# Supplementary note: a nanobody interface on a sigma-70 family factor

## The target and its site

The target is a sigma-70 family RNA polymerase sigma factor, and the sequence used here may be only one domain of it. Sigma factors of this family direct bacterial RNA polymerase to promoters.

Target sequence: MYVIDNEQYTILKETAAKFIPAEDLDDLVHEVFLQLYESPEKLKKLIKNNNLKWYFIRTCKNNYYSKTSKYHYKYRRLHKEITFTNDLMRYNFVLKTEKIYFIKDSELINKLLEELYWYDRELFKLYVLGDNDGKSYTYSSLSKKTKISRMNIYITIKKVKKHIKNRLKEIRNGL

The binder is a nanobody (VHH) of 113 residues, numbered sequentially along the chain, as is the target.

Starting nanobody sequence: QVQLQESGGGLVQAGGSLRLSCAASGNTDSINVMGWYRQAPGKEREFVAAIFILGLAFYADSVKGRFTISRDNAKNTVYLQMNSLKPEDTAVYYCASGPDRYWGQGTQVTVSS

Folding the sequences together gives this model.
């Protein structure tokens, strides 16, 4: 019997969060996991063939797109039309998967980012804030633009998120 | 190991232009990104610009529109074209590369009024 562990679940959900709005994320991800567990032989094959992540993401996209293709197209246009008024809103949007929220103080997050190795910090900032032309990136599109593998980008972003989470925990405990 | 060598620094009047170069040598196949940081006296090192091997470039807000970063892949060299220079641009400019940590020795840029 193949089982999706908590770490794998979190990775898959975080990946889906890049193209599914937060208000729909939990319901859609839950629905796709239910479909997988209701088809245990398919799940077994996907795990054995190392295809689970690819199938999960494609299935999320297909379920979301086919039911809400106008919404999916509108979501991309809406995302371009949504003007984040400051960097803090962009950071909060990305960091919500770690249940991290900064209120009214982008200086704190900048200080935490300055504790990191410059490569990790700058790659994270590029992912979160986009380039100077205002283009948003997925792991795939950023990988194509940088020649960095999708996995290495994911690992870097995860490392930065963990650093921020741990440092905030330390700061709050020292109050 | 990677070695980074900056050049092109100097003294220039406000409103002038300067072009910095950074040549990479050694194990250059390990480099995905090269860029520039600067440090003014008594201040922390700050980001200026960076460019990935495939040409994606990005800039600090304070230099956007005035500075242009470019790359010559055949020479493993990046350039920083600095236009409309201001006295506040006075700093030691450092070349950096990643993902592994390498820094150049720095080159002084001084912008006089």
């Amino acid at each position: 019997m193949y089982v999706i562990d908590n770490e794998q679940y979190t990775i898959l959900k975080e990946t889906a969060a890049k193209f599914i709005p937060a208000e729909d994320l939990d319901d859609l991800v839950h629905e796709v996991f239910l479909q997988l567990y209701e088809s245990p032989e398919k799940l077994k094959k996907l795990i054995k063939n190392n295809n689970l992540k690819w199938y999960f993401i494609r299935t999320c996209k297909n379920n979301y797109y086919s039911k809400t293709s106008k919404y999916h197209y509108k979501y991309r246009r809406l995302h371009k039309e949504i003007t984040f008024t400051n960097d803090l809103m962009r950071y909060n949007f990305v960091l919500k998967t770690e249940k991290i929220y900064f209120i009214k103080d982008s200086e704190l997050i900048n200080k935490l980012l300055e504790e990191l190795y410059w490569y990790d910090r700058e790659l994270f900032k590029l992912y979160v804030l986009g380039d100077n032309d205002g283009k948003s990136y997925t792991y795939s599109s950023l990988s194509k633009k940088t020649k960095i593998s999708r996995m290495n980008i994911y690992i870097t972003i995860k490392k930065v998120k963990k650093h921020i989470k741990n440092r905030l925990k330390e700061i709050r405990n020292g109050l | 190991q990677v070695q980074l060598q900056e050049s092109g620094g100097g003294l220039v009047q406000a409103g002038g232009s300067l072009r910095l170069s950074c040549a990479a040598s050694g194990n250059t196949d390990s480099i995905n990104v090269m860029g520039w940081y600067r440090q003014a006296p008594g201040k922390e090192r700050e980001f200026v610009a960076a460019i990935f091997i495939l040409g994606l470039a990005f800039y600090a807000d304070s230099v956007k529109g005035r500075f242009t970063i470019s790359r010559d892949n055949a020479k493993n060299t990046v350039y920083l074209q600095m236009n409309s220079l201001k006295p506040e641009d006075t700093a030691v400019y450092y070349c950096a590369s990643g993902p592994d940590r390498y820094w150049g020795q720095g080159t002084q840029v001084t912008v006089s009024s």

The site on the target combines helices and loops. One side is aromatic, with Y117, W118 and Y119 leading to R121 and E122. Greasy L123, L126 and L142 lie on helices, as do K145 and T146, while K147 and I148 follow in a loop. N132 and Y137 belong to loops at the edge. Every structure and outcome below is computed, not measured, so experiments could tell a different story.

In the starting design, the binder's CDR1 meets the target's W118, Y119 and I148. CDR2 covers L126, N132, Y137 and the stretch from K145 to I148, and CDR3 lies along Y117 to Y119. Each design below is compared with the baseline, the best design so far.

## CDR1 at W118, Y119 and I148

The first design carries the mutation V to I at position 33, in CDR1. It scores below the baseline, which stays unchanged. In the baseline, V33 sits against the target's W118 and Y119, two large aromatic residues. Isoleucine is just as greasy and only slightly larger, so the chemistry looks compatible. The model does not place the new side chain with confidence, and the contacts leave the drop unexplained.

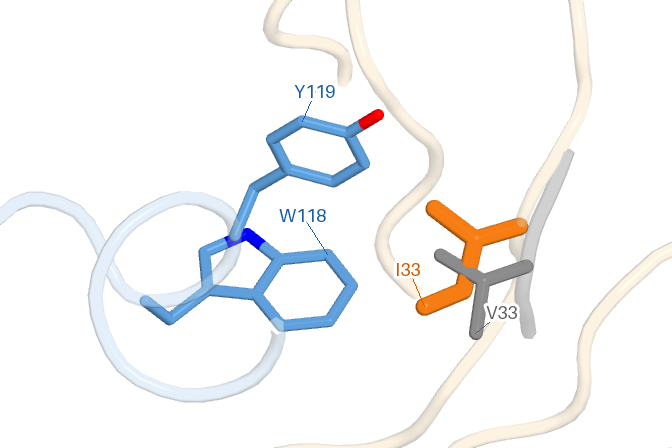
V to I at position 33, with the old side chain in gray, the new one in orange and the target's W118 and Y119 in blue. The close-ups each come from a single predicted structure, whose polar contacts are dashed; the text follows the consensus of the predictions, so the two can differ.

Next door, the mutation is N to W at position 32. This design is predicted to be deleterious, and the baseline is kept. N32 is a small polar residue resting on the target's I148. Tryptophan could in principle suit a greasy neighbor, but it is far bulkier, and the likely problem is fitting that bulk into a spot occupied by a small side chain. That remains an inference, since the tryptophan has no reliable predicted position.

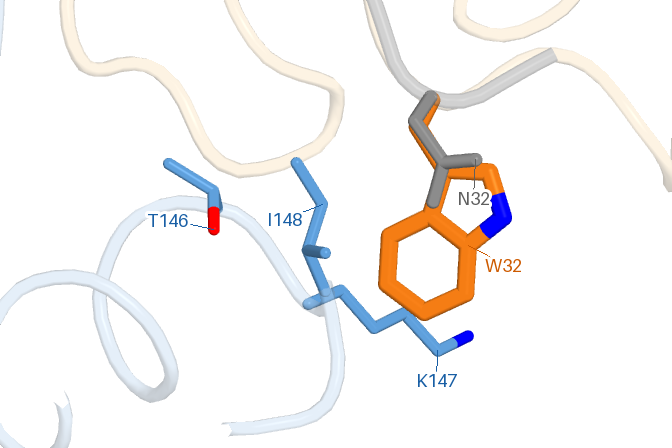
N to W at position 32, laid onto the earlier design's pose, near the target's T146, K147 and I148.

## CDR2 from L126 to I148

Moving to CDR2, the mutation is L to V at position 54. The design scores below the baseline and is not carried forward. L54 lies against the target's K147, whose long side chain has a greasy portion that leucine can cover. Valine is also greasy but shorter, so it may cover less. Its own contacts are not confidently modelled.

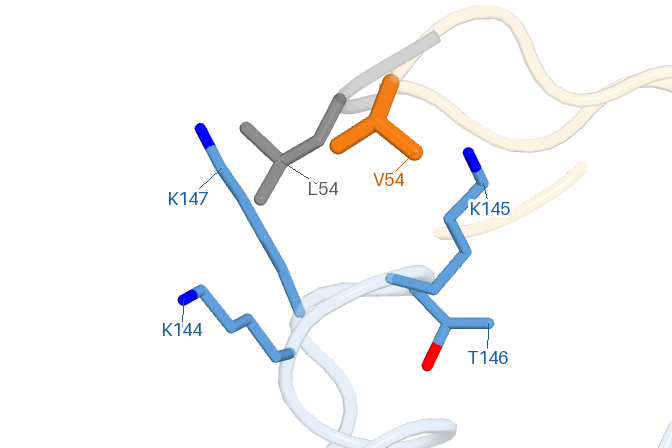
L to V at position 54, beside the target's K144, K145, T146 and K147.

With F to L at position 52, the design is again predicted to be deleterious, leaving the baseline in place. F52 touches the target's L126, T146 and I148, a mostly greasy group that suits an aromatic ring. Leucine keeps the greasiness but is smaller and lacks the ring, which probably means less contact. No dependable pose is available to confirm this.

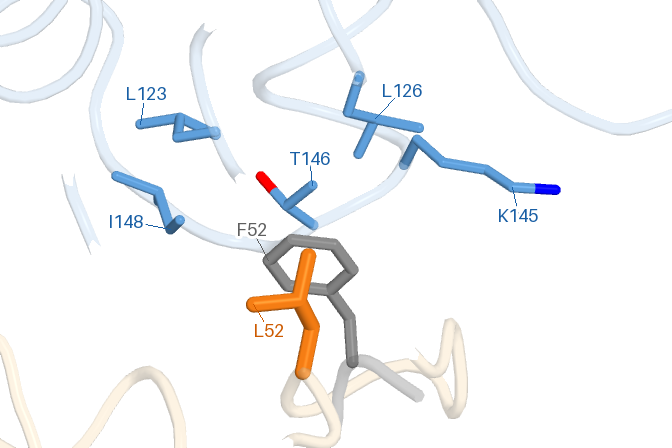
F to L at position 52, near the target's L123, L126, K145, T146 and I148.

The mutation L to K at position 56 gives a design that scores below the baseline, so L56 is retained. L56 packs against the target's Y137 and K145. A lysine here brings a positive charge toward a target residue that is itself positive, and repulsion is a reasonable suspect. The model is unsure where the new side chain goes.

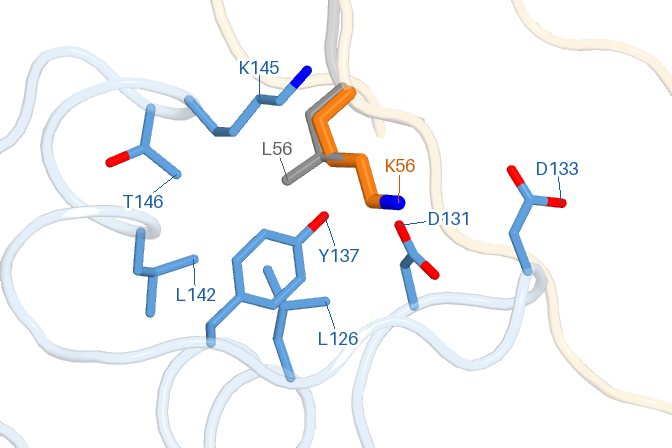
L to K at position 56, laid onto the earlier design's pose, around the target's Y137, L142, K145 and T146.

Position 54 also takes the mutation L to A. This design is predicted to be deleterious and is set aside. Alanine removes most of the greasy side chain that L54 lays on the target's K147, so lost contact is the simplest reading, though its pose too is uncertain.

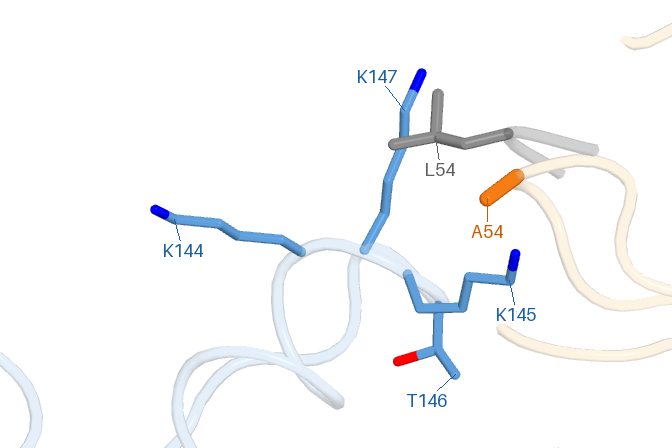
L to A at position 54, beside the target's K144, K145, T146 and K147.

At the far end of CDR2, the mutation is Y to W at position 59. The design scores above the baseline and becomes the new one. Y59 makes a hydrogen bond from its backbone to the target's N132. W59 keeps that bond and also packs its side chain on N132. In exchange, the binder's K64 loses both its packing on N132 and its hydrogen bond to that residue's backbone. The larger aromatic surface of tryptophan plausibly outweighs what K64 gives up.

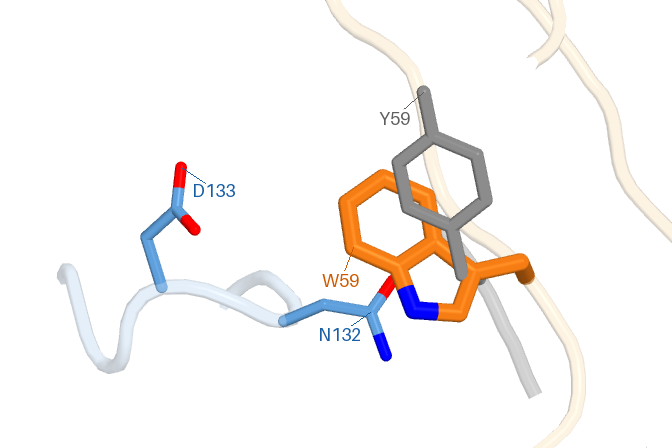
Y to W at position 59, next to the target's N132 and D133.

On this updated baseline, the mutation L to W at position 54 is predicted to be strongly deleterious, and the baseline holds. L54 now rests on both K145 and K147 of the target. Tryptophan is much larger than leucine, and its bulk may not fit against this stretch. Its contacts cannot be read with confidence.

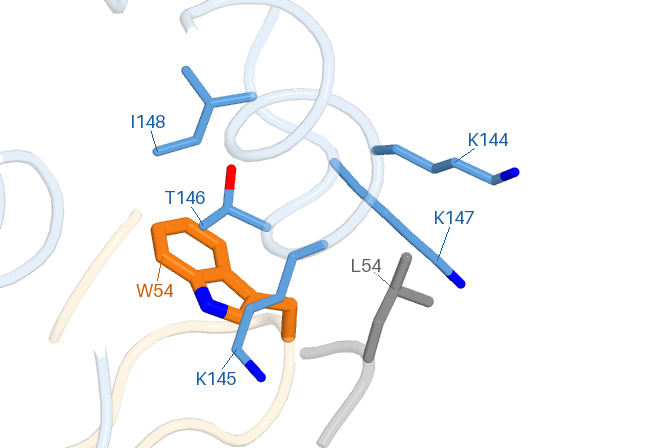
L to W at position 54, near the target's K144, K145, T146, K147 and I148.

## CDR3 and CDR1 along Y117 to Y119

In CDR3, the mutation is S to K at position 97. This design is predicted to be neutral, and the baseline keeps its serine. S97 has only marginal contact with the target's Y117 and W118. K97 forms a backbone hydrogen bond to Y117, but the lysine side chain itself gains no listed partner. Around it, Y102 picks up a backbone hydrogen bond to Y117 while R101 loses one, A50 comes to rest on W118, and W103 reaches Y117. These shifts appear to bring no net predicted gain.

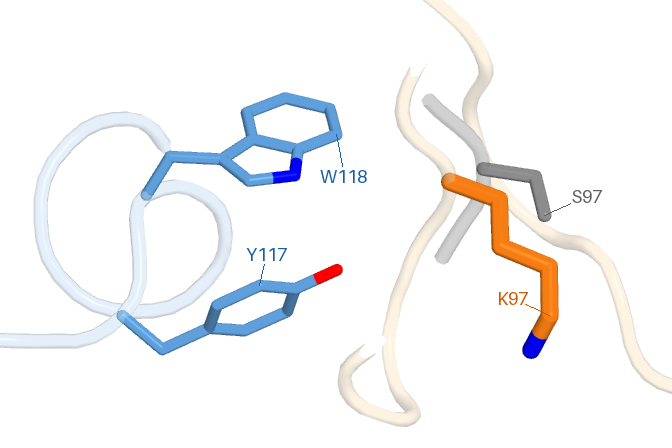
S to K at position 97, facing the target's Y117 and W118.

Back in CDR1, the mutation V to I at position 33 is made on the baseline that carries W59. Here it scores above the baseline and is carried forward. I33 packs on the target's W118 and Y119, just as V33 does, while N32 loses its contact with I148. A slightly larger greasy side chain suits two aromatic neighbors, but the same mutation scores lower in the starting design. The contacts do not account for that reversal, so the benefit may depend on the rest of the binder.

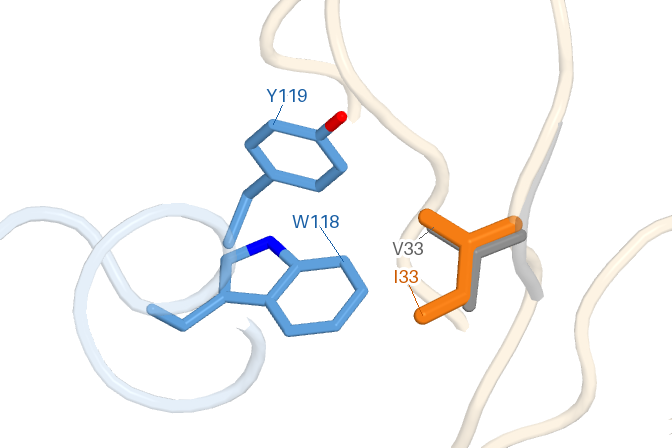
V to I at position 33 in the design carrying W59, against the target's W118 and Y119.

## CDR2 at T146, and the tip of CDR3

The mutation L to G at position 54 gives a design that scores far above the baseline and replaces it. L54 packs on the target's K145, T146 and K147. G54 gives up that packing and instead forms a hydrogen bond between its own backbone and the backbone of T146. N32 changes partners as well: it drops a hydrogen bond to the backbone of T146, then bonds to and packs on Y119 and touches I148. F47 loses E122, and P99 loses a backbone hydrogen bond to Y117. Having no side chain, glycine may let the two backbones approach. Small size alone is not a sufficient explanation, because alanine scores poorly in the starting design.

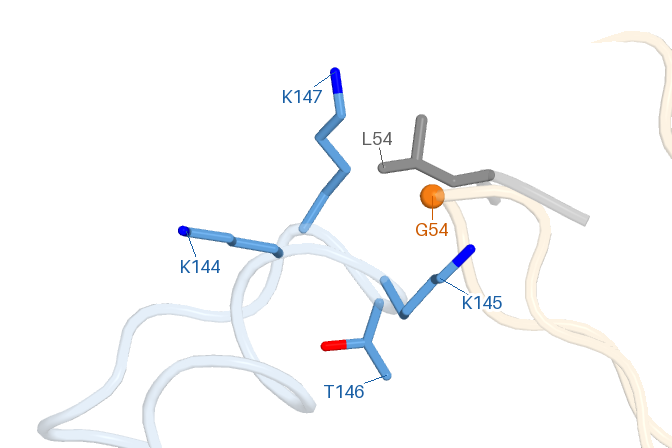
L to G at position 54, beside the target's K144, K145, T146 and K147.

At the tip of CDR3, the mutation D to Y at position 100 is predicted to be neutral, and D100 remains. The aspartate lies at the margin of the interface, with slight contact to the target's Y117, and the tyrosine does no more. A side chain with so little to touch would be expected to matter little.

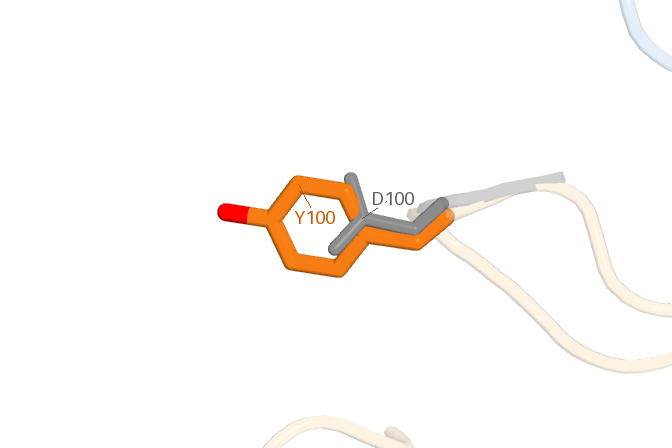
D to Y at position 100, with no target residue close enough to be drawn.

One position earlier, the mutation is P to E at position 99. The design scores far below the baseline and is dropped. P99 packs on the target's Y119. E99 still packs there and adds a hydrogen bond to Y119, yet N32 loses both its hydrogen bond and its packing on that same residue. Nearby, G98 gains a backbone hydrogen bond to Y117 as Y102 loses one, and F47 regains E122. Putting a charge where a nonpolar residue meets an aromatic one may be part of the cost, but the contacts alone do not explain so large a drop.

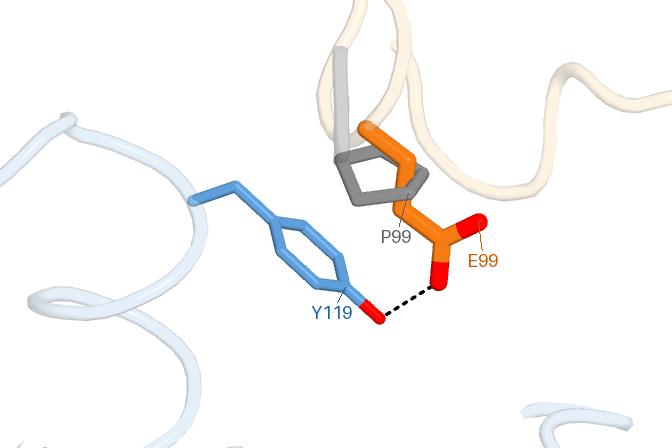
P to E at position 99, facing the target's Y119.

For the mutation D to H at position 100, the design scores level with the baseline, which is left as it is. H100, like D100, has only a slight brush with the target's Y117. Elsewhere, I53 loses its packing on K147. As with tyrosine, the side chain here seems too peripheral to weigh much.

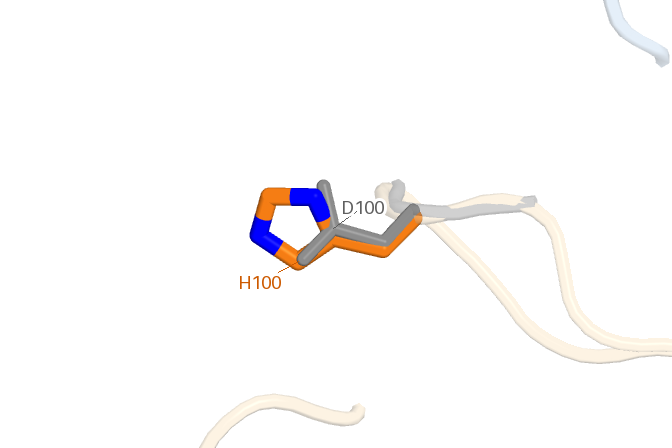
D to H at position 100, with no target residue close enough to be drawn.

## CDR2 at N132 and T146

The mutation W to Y at position 59 restores the starting residue in the current baseline. It is predicted to be deleterious, so W59 stays. Y59 keeps the backbone hydrogen bond to the target's N132 but loses the side-chain packing on it. K64 recovers its packing and its hydrogen bond to the backbone of N132, while I53 loses K147 and L56 loses Y137. The smaller aromatic surface of tyrosine is a plausible reason, consistent with the result of the opposite mutation.

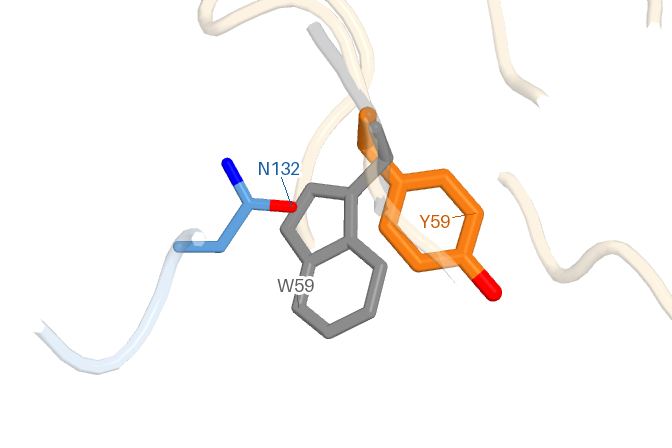
W to Y at position 59, next to the target's N132.

Finally, the mutation G to Y at position 54 gives a design that scores far below the baseline, and G54 is kept. The glycine's backbone pairs with that of the target's T146. Tyrosine puts a bulky side chain at this point, which may interfere with the pairing. Its pose is too uncertain to show whether the hydrogen bond survives.

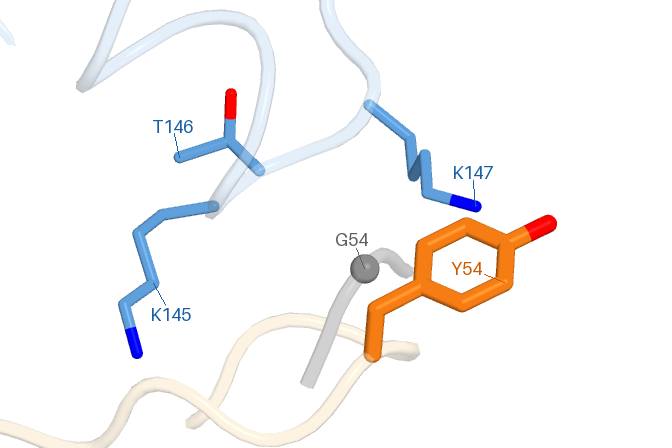
G to Y at position 54, near the target's K145, T146 and K147.

The best design overall therefore carries I33, G54 and W59, and it is predicted to be far better than the starting nanobody. Its modelled interface is moderately confident.

Final nanobody sequence: QVQLQESGGGLVQAGGSLRLSCAASGNTDSINIMGWYRQAPGKEREFVAAIFIGGLAFWADSVKGRFTISRDNAKNTVYLQMNSLKPEDTAVYYCASGPDRYWGQGTQVTVSS

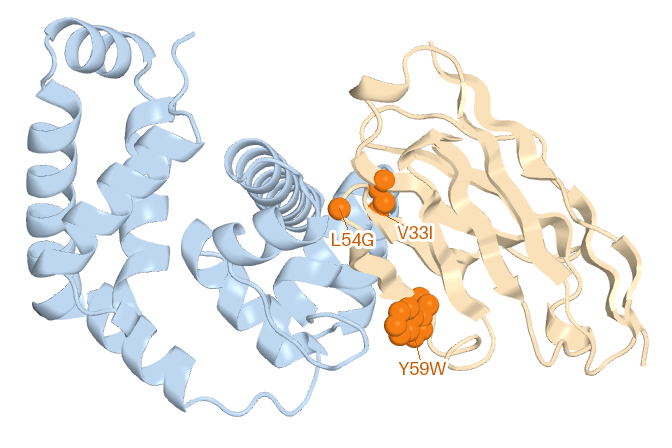
The whole final complex, with the target in pale blue, the binder in pale orange and the side chains that differ from the start as orange spheres.

## What this target wants from a binder

The predictions favor a greasy, medium-sized residue at binder position 33, against the target's W118 and Y119. Isoleucine is preferred once W59 is present, but not in the starting design, so that preference is conditional. At position 32, they favor a small polar residue such as asparagine over tryptophan.

In CDR2, phenylalanine at position 52 suits the greasy group around L126 and I148 better than leucine does. Position 56 favors leucine, and a lysine facing K145 is best avoided. Position 59 favors tryptophan over tyrosine, a preference seen in both directions, with packing on N132 as the likely reason. The largest predicted gain comes from glycine at position 54, where backbone pairing with T146 appears to be worth more than side-chain packing on the lysines. Tryptophan and tyrosine fare very badly there. Valine and alanine also fall short of leucine, though only in the starting design.

In CDR3, proline at position 99 is favored against Y119, and glutamate is to be avoided. Positions 97 and 100 tolerate the changes tried, which makes them weak places to seek affinity but possible places to adjust other properties. All of this describes what the model prefers, and only experiments can show whether any of these designs binds.